# A nanobody at the surface of a bacterial RNA helicase

The starting design was a nanobody (VHH) that lay across helices, strands and loops of a bacterial RNA helicase, touching it through all three CDRs and a little framework. Structures and binding effects here were computed, not measured: each verdict reflects how a structure prediction model judged the interface.

Target, possibly a single domain: MFFVQLNKWFHINCLSKIGGYMKILKLMLDFGEGPICTEYFDEEKGRLLTGIEKVDNDKELWDINETIQELFTSYYHFDYNDQACFFDEEQEKKDKYKMLALLEKLKKRLYEINDGSFEIDDKETERVKNL

Starting nanobody: QVQLVESGGGLVQTGDSLRLSCAASGRTSSIKTMGWFRQAPGKERELVAAIAFIGGITYYADFAKGRFTISRDNAKNMLYLRMSSLKPEDTAVYYCAAGPRNTFSPDPELYIYWGQGTQVTVSS

The predicted pose of the binder on its target:
């Protein structure tokens, strides 16, 4: 059994290209966060953004992102008032190919919208392949 | 914009119970986590309890465990903190806070919206 405490923020870094205007979009999963890493909260739009306009404005992409995020977050289980957290490793293993298909769908959409302004740093696909 | 308004504070005796309420209004769809912080005179603001909206997951600071209960009414956009077995060291201004991420942190900077606070005073 694996315990995870909930007092941790998932820190997301979407960085500008070294020596140019190329940005790096990080894909990483955590409780209630990702896989698309966001940089800041935009008050006017009322949501977290990456700062990459083509990514931020693509509805299909964010629908896929939400599906992945909800699936991953469903692996966390909590005891009432004890704050003990259990991560369901067996369910994640059972969902391996479902998650890989979703991650591929997300990346396919990212490649379709990429006008050359960003690169993808995928921290999750290899981890999920090795489950 | 989101507005948070706390209510329910007051002067109580050691051992009493009190329920704080927080009404959220405005663009509440931007909120993914809500929580209660408190600040006593001369001390830093500290997390009391929080709810991450995804999964309805709650967190309590050690001093709150077993005495305080955080709950949320989604239909009414209300956050509650029921405090029981109150002690003089619980005396503080209690703040409702909200943020755009589906998790929580003791770091107040991760919460975008704050109420004005409601005073809780627990006498000996």
């Amino acid at each position: 059994m694996f315990f995870v405490q909930l007092n941790k923020w998932f820190h997301i870094n979407c960085l500008s290209k070294i020596g140019g205007y190329m940005k790096i979009l990080k894909l990483m999963l955590d409780f209630g966060e990702g896989p698309i890493c966001t940089e800041y909260f935009d008050e006017e739009k009322g949501r977290l953004l990456t700062g990459i306009e083509k990514v931020d404005n693509d509805k299909e992409l964010w629908d896929i992102n939400e599906t992945i995020q909800e699936l991953f977050t469903s692996y966390y289980h909590f005891d009432y008032n004890d704050q003990a957290c259990f991560f369901d490793e067996e369910q994640e293993k059972k969902d391996k190919y479902k998650m890989l298909a979703l991650l591929e769908k997300l990346k396919k959409r990212l490649y379709e919208i990429n006008d050359g302004s960003f690169e993808i740093d995928d921290k999750e696909t290899e981890r999920v392949k090795n489950l | 914009q989101v507005q948070l308004v706390e209510s329910g504070g007051g002067l109580v005796q050691t051992g009493d119970s009190l329920r704080l309420s927080c009404a959220a209004s405005g663009r509440t769809s931007s909120i993914k986590t809500m929580g209660w912080f408190r600040q006593a005179p001369g001390k830093e603001r500290e997390l009391v309890a929080a709810i991450a909206f995804i999964g309805g997951i709650t967190y309590y600071a050690d001093f709150a465990k077993g005495r305080f209960t955080i709950s949320r009414d989604n239909a009414k956009n209300m956050l509650y903190l029921r405090m029981s077995s109150l002690k003089p060291e619980d005396t503080a201004v209690y703040y409702c806070a909200a943020g755009p991420r589906n998790t929580f942190s003791p770091d107040p900077e991760l919460y975008i919206y704050w109420g004005q606070g409601t005073q809780v005073t627990v006498s000996s």

Numbering runs sequentially along each chain, not by an antibody scheme. In CDR3, P100, I112 and Y113 gathered around the target's F41, while R101 reached the target's E33, T38 and L48. In CDR2, I54 and I57 shared the target's F31. At one edge, the binder's Q1 and R27 hydrogen-bonded to the target loop carrying E43 and E44.

Every mutation below was made in the nanobody and compared with the working design, the best one up to that point.

## CDR3 and the neighboring CDR2

Trial 1 combined S105D+L110E+Y113N. S105 had rested on the target's W9, L110 had no steady partner, and Y113 had packed on the target's F41 and E43, hydrogen-bonding to the latter. The variant was far less likely to bind, by the model, and no reliable pose emerged. Losing the tyrosine ring or adding two negative charges could each have hurt.

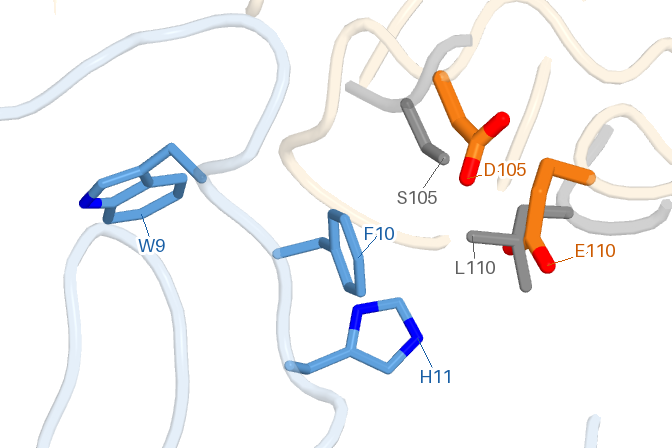
S105D and L110E near the target's W9, F10 and H11, with old side chains in gray, new ones in orange and target residues in blue. Dashes in these pictures mark polar contacts in a single prediction; some don't hold up in repeat predictions, and the text doesn't count them.

Trial 2 made R101Y+S105A+L110I. R101 had packed on the target's E33 and L48, with a salt bridge to E33 and a hydrogen bond to T38; the other two positions were as before. This was a poorer predicted binder, with an uncertain placement. Tyrosine cannot form a salt bridge, a plausible cause, though not an isolated one.

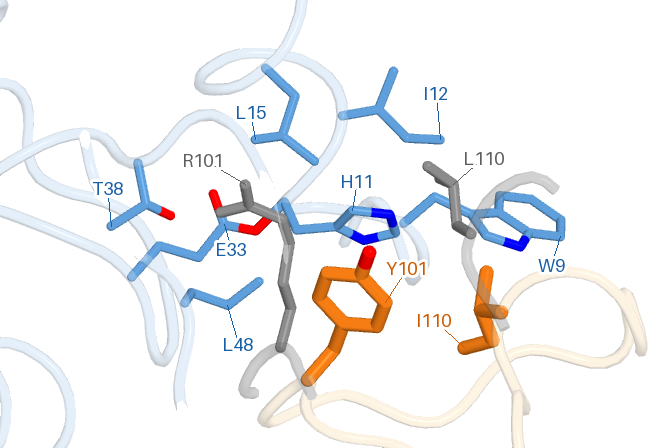
R101Y and L110I with the target's W9, I12, E33, T38 and L48.

In trial 3, F104L replaced a ring that only grazed the target's K8 and W9. The predicted likelihood of binding hardly moved. Leucine packed on the target's F10; elsewhere the binder's I57, T58 and T103 gained contacts and K65 lost one. An aromatic ring seemed dispensable here, but the mutation was not kept.

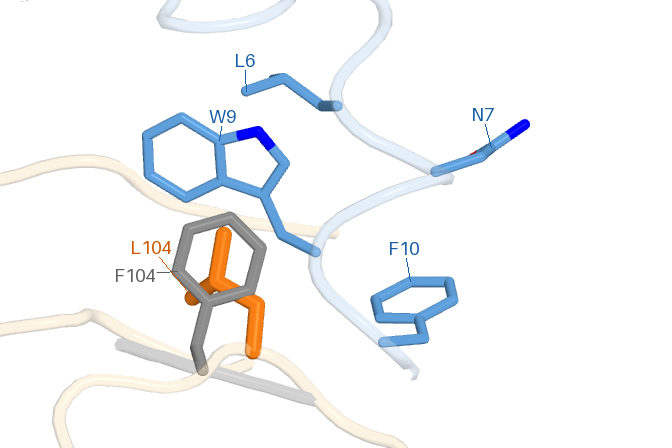
F104L beside the target's L6, N7, W9 and F10.

Trial 4 turned to CDR2 with I57M, where isoleucine lay against the target's F31 and F78. It was an equally good predicted binder. Methionine kept both contacts and also reached the target's C85, suggesting that another flexible hydrophobic chain could do the same job. Isoleucine stayed.

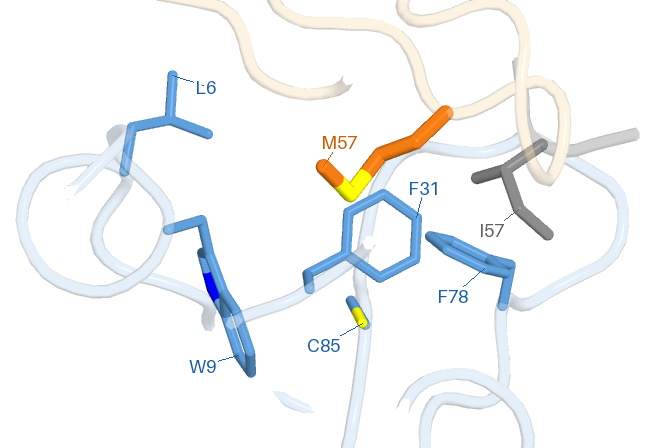
I57M among the target's F31, F78 and C85.

Trial 5 was R101A alone, removing the side chain that engaged the target's E33, T38 and L48. By the model, binding became much less likely, and the nanobody could not be placed with confidence. Arginine offers a long stem for packing and a charged, hydrogen-bonding tip. Alanine offers neither, so R101 appeared to be an anchor.

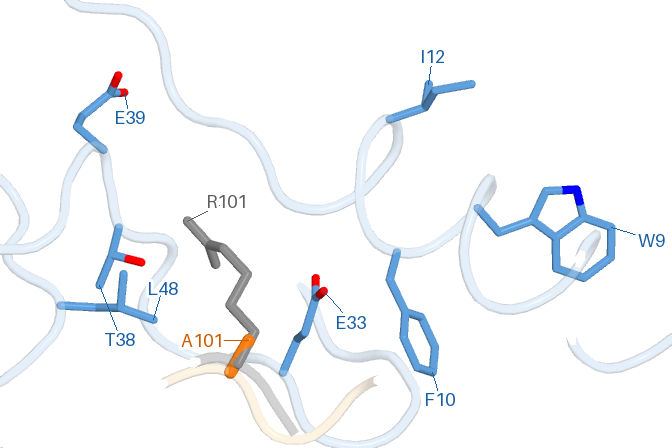
R101A with the target's E33, T38 and L48.

Trial 6 introduced I57F+T103M+I112W. I57 had touched the target's F31 and F78, I112 its F41, and T103 nothing consistently. The result was a poorer predicted binder without a dependable pose. All three side chains grew, so crowding was possible, but no single one could be blamed.

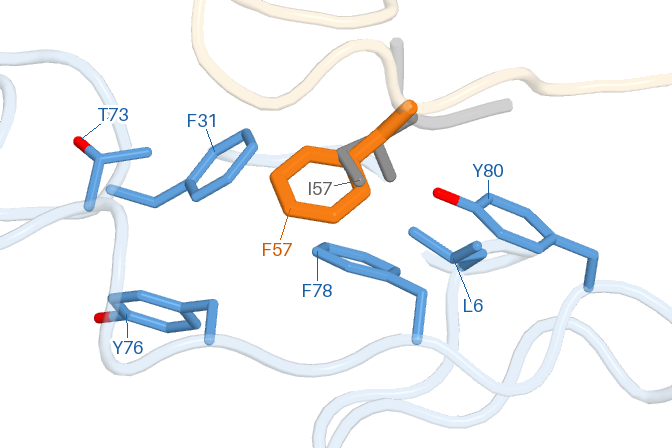
I57F near the target's F31, Y76, F78 and Y80.

Trial 7 changed that uncommitted threonine alone, with T103Y. The model found this variant less likely to bind and gave no trustworthy arrangement. Since threonine had no steady contact to lose, the rigid ring itself may have fitted badly.

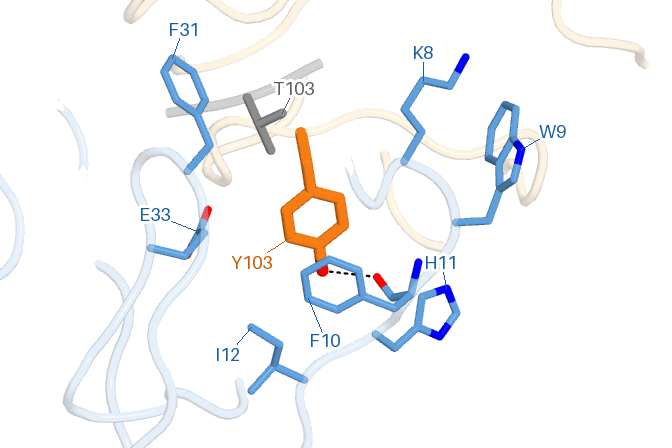
T103Y near the target's W9, H11, I12 and E33.

## CDR2 and CDR3 around the target's F31 and F41

Trial 8, I54L, altered a residue that packed on the target's F31, E70 and T73. It gave a better predicted binder and became the working design. Leucine kept F31 and T73 but left E70, while the binder's S30 and K65 each lost a contact. The contacts did not explain the gain; perhaps leucine's later branch point sat more comfortably against the ring.

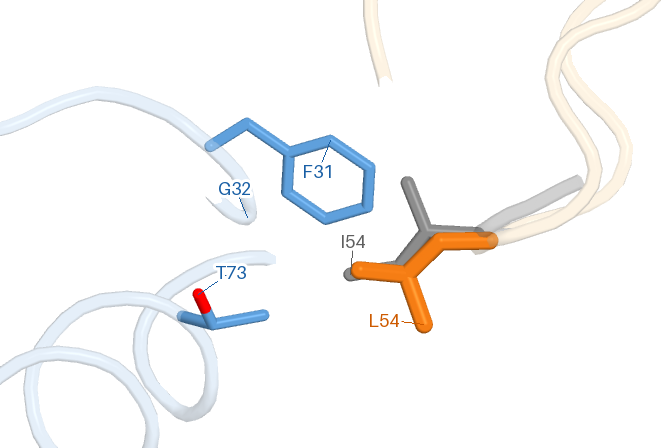
I54L with the target's F31, G32 and T73, the old binder laid onto the new pose.

Trial 9 applied L54I+R101Y+F104L. L54 lay on the target's F31 and T73, and F104 skimmed its K8 and W9. R101 now packed on the target's I12 and L48 while bonding to E33 and T38. A far poorer predicted binder resulted, with no convincing pose. F104L had been neutral earlier, so suspicion fell on losing the arginine and reversing the leucine mutation.

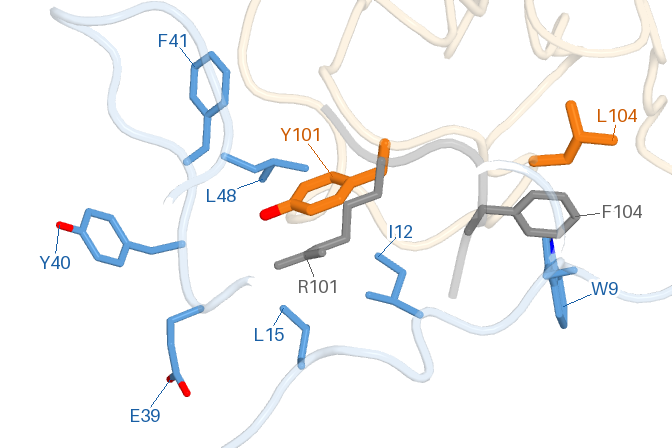
R101Y and F104L with the target's W9, I12, F41 and L48.

In trial 10, I57D replaced an isoleucine nestled against the target's L6, F31 and F78. The nanobody was much less likely to bind, by the model, and its position was unresolved. Burying a carboxylate among nonpolar groups costs hydration with little in return, which would explain why methionine was tolerated and aspartate was not.

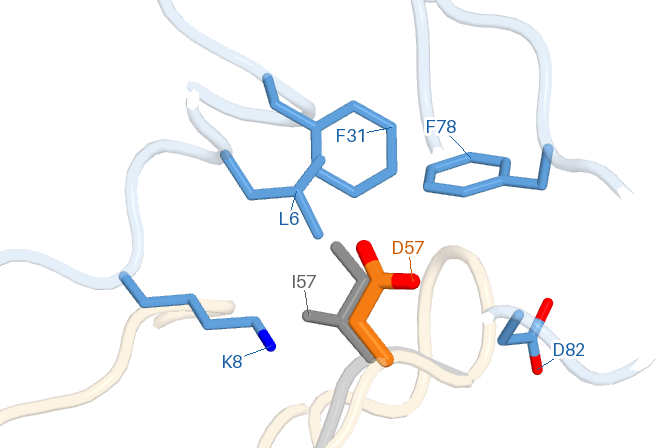
I57D near the target's L6, F31 and F78, the variant laid onto the earlier design's pose.

Trial 11 was P100A, at a proline touching the target's F41 and L48. As a predicted binder, it was about level with the working design. Alanine held both contacts, and the binder's T103 gained a hydrogen bond to the backbone of the target's W9. A small nonpolar group apparently sufficed, though the mutation was not adopted here.

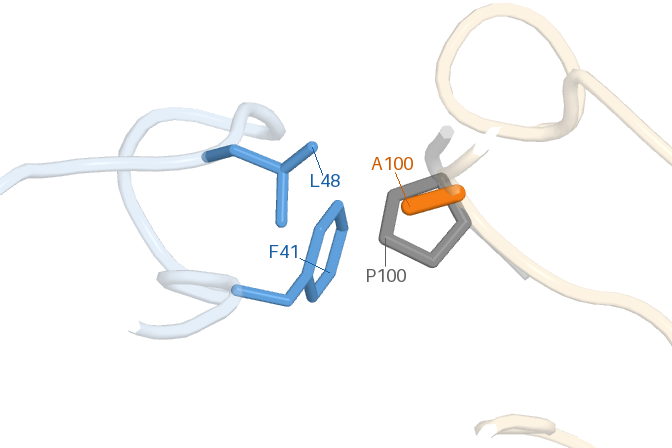
P100A against the target's F41 and L48.

## The target's K8 to I12 stretch and its surroundings

Trial 12 combined P100A+T103K+P106E. P100 sat on the target's F41 and L48, T103 brushed its W9, I12 and E33, and P106 had no regular contact. This design was more likely to bind, by the model, and all three mutations were carried forward.

K103 lay along the target's W9, H11 and I12, hydrogen-bonded to the backbone of K8 and H11, and formed a salt bridge with D30. The binder's F104 gained a backbone hydrogen bond with the target's W9, which I57 now touched too. A100 kept proline's contacts, and E106 merely grazed the target's F10. Lysine's slender stem and charged tip, unlike the earlier tyrosine, looked well matched to this spot. It was the likeliest contributor, but was never tested alone.

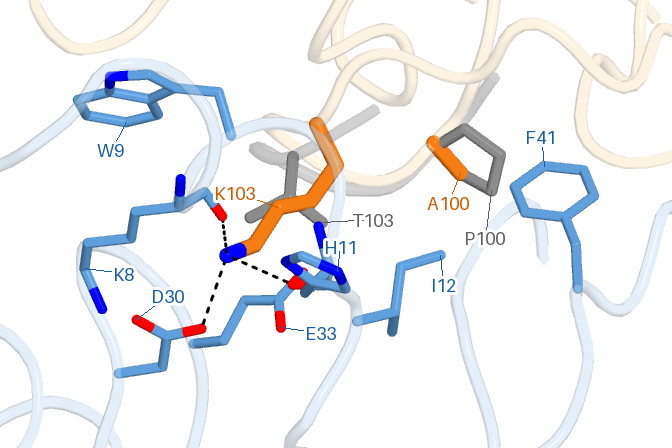
T103K and P100A with the target's K8, W9, H11, I12, D30 and F41.

Trial 13 made A100S+R101L+Y113N. A100 and Y113 both touched the target's F41, with A100 also on L48 and Y113 on E43. R101 kept its earlier partners and also bonded to the backbone of the target's C14. The outcome was a much poorer predicted binder that lacked a credible pose. Leucine could not replace arginine's polar bonds, and two F41 partners had become smaller or more polar, so several causes were possible.

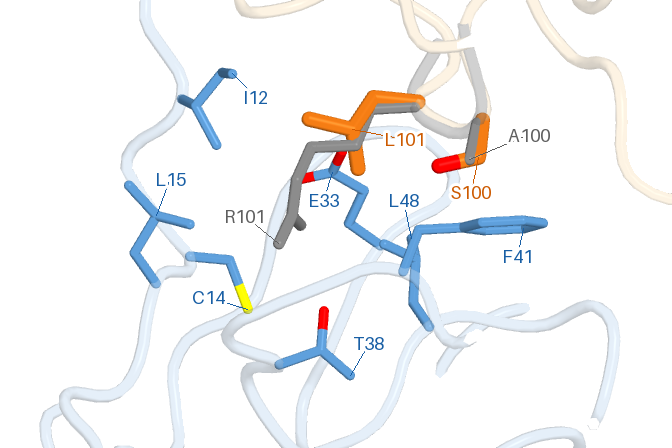
R101L and A100S with the target's C14, E33, T38, F41 and L48, the variant laid onto the earlier design's pose.

Trial 14 was N102Y+K103L+I112H. N102 lightly touched the target's W9, F31 and E33, K103 held its new network, and I112 rested on the target's F41. Binding was far less likely, by the model, with no settled placement. Leucine lacks the amine that paired with the target's D30 and backbone, although the other two mutations may have shared the blame.

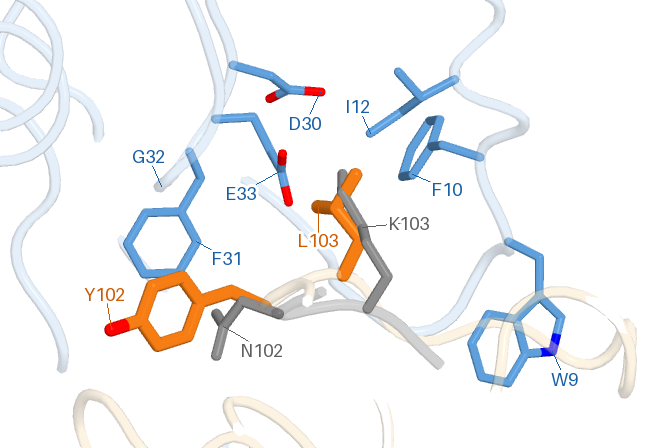
K103L and N102Y with the target's W9, I12, D30, F31 and E33.

In trial 15, A52I enlarged a CDR2 residue with no steady target contact. The variant was a better predicted binder and took over as the working design. Isoleucine reached the target's W9, while the binder's N102 gained packing on the target's F31 and hydrogen bonds with G32 and E33. The larger hydrophobic group probably filled space beside the tryptophan and may have steadied CDR3.

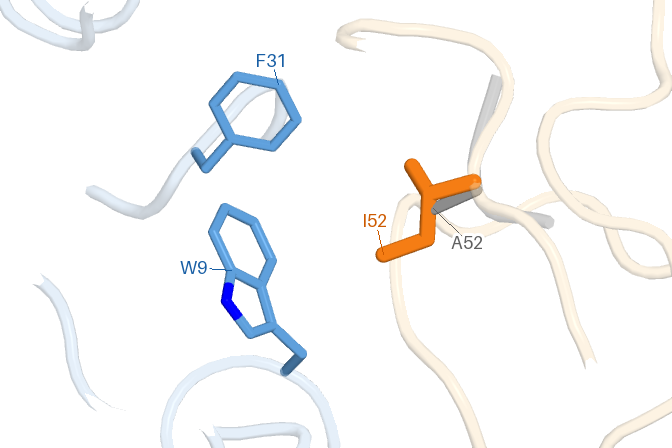
A52I beside the target's W9 and F31.

## The edges of the interface

Trial 16 brought together I57M+L110G+I112L. I57 packed on the target's W9 and F78, L110 just reached its I12, and I112 lay on its F41. By the model, this variant was less likely to bind. M57 left the target's W9 for Y80, Q83 and A84 while keeping F78; G110 grazed W9, and L112 stayed on F41. Despite new contacts from the binder's G55 and N102, R101 lost its bond to the target's C14 backbone and K103 lost those to K8 and H11. Those losses may have mattered most, but could not be assigned to one mutation.

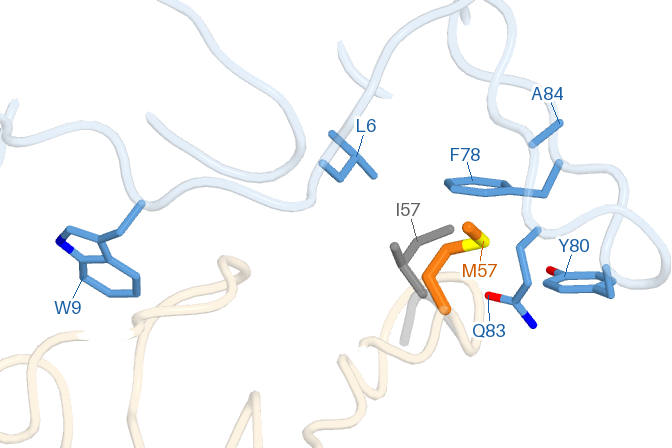
I57M with the target's W9, F78, Y80, Q83 and A84.

Trial 17, R27W, changed the CDR1 arginine that hydrogen-bonded to the backbone of the target's E43 and E44 and packed on G46. It yielded a poorer predicted binder. Tryptophan found no lasting partner. The binder's I57 and N102 added packing, but R101 and K103 lost the same backbone bonds as in the previous trial. The acidic loop probably suited arginine, whose hold may have helped position the whole nanobody.

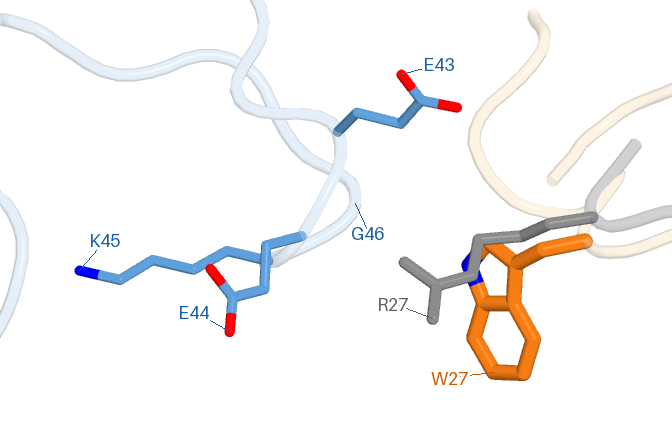
R27W beside the target's E43, E44, K45 and G46.

Trial 18 made G55S, at a glycine in faint contact with the target's F78. The nanobody became less likely to bind, by the model. Serine packed on the target's F31 and F78, and its backbone bonded to Y80, but the pose shifted. Although the binder's S30, F104 and E106 gained contacts, I52 and I57 lost the target's W9, and Y59 lost F10. Even a small side chain seemed enough to displace CDR2 from those rings.

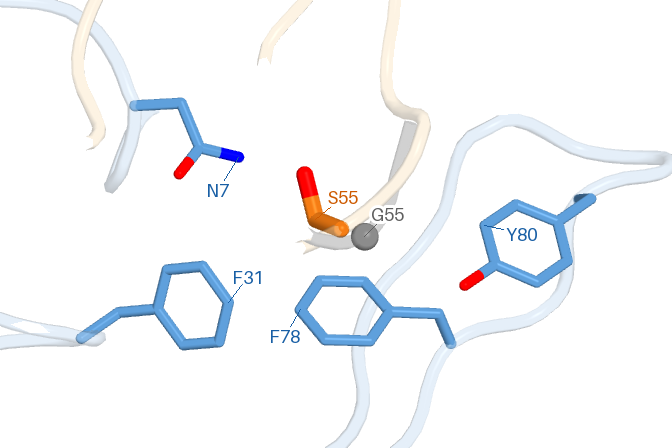
G55S with the target's F31, F78 and Y80.

## The whole interface

The best design came from trial 15 and carried A52I+I54L+P100A+T103K+P106E. It was a far better predicted binder than the start, with a confidently modelled interface.

Final nanobody: QVQLVESGGGLVQTGDSLRLSCAASGRTSSIKTMGWFRQAPGKERELVAAIIFLGGITYYADFAKGRFTISRDNAKNMLYLRMSSLKPEDTAVYYCAAGARNKFSEDPELYIYWGQGTQVTVSS

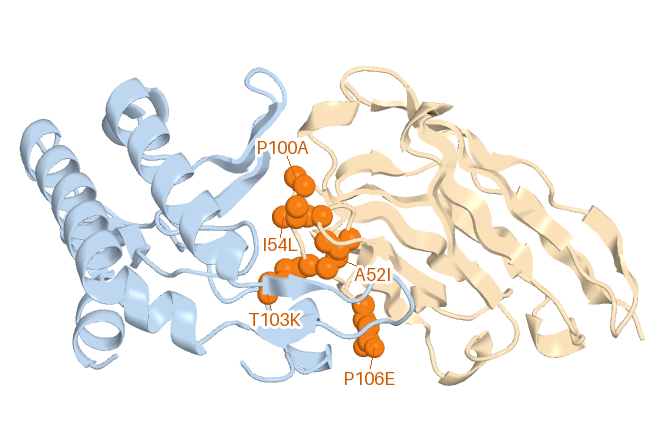
The whole final complex, with the target in pale blue, the binder in pale orange and side chains that differ from the start as orange spheres.

The predictions favored two long, positively charged side chains in CDR3. R101 packed on the target's I12 and L48 and hydrogen-bonded to C14 and T38, though its E33 salt bridge was absent from the final model. K103 lay along the target's W9 and paired with D30 and nearby backbone. In CDR1, arginine at 27 was preferred for the target's E43 and E44 loop.

Around these, the model favored aliphatic side chains against the target's aromatic rings: I52 on W9, L54 on F31, and I57 on W9 and F78. The binder's A100, I112 and Y113 covered the target's F41, with a small residue sufficient at 100, though 112 and 113 were only changed in combinations.

By the predictions, a binder should avoid replacing R101, placing an acid at 57, putting tyrosine at 103 or tryptophan at 27, and giving G55 even a serine side chain. Added contacts were no advantage when they came at the expense of the CDR3 hydrogen bonds or the packing on the target's W9.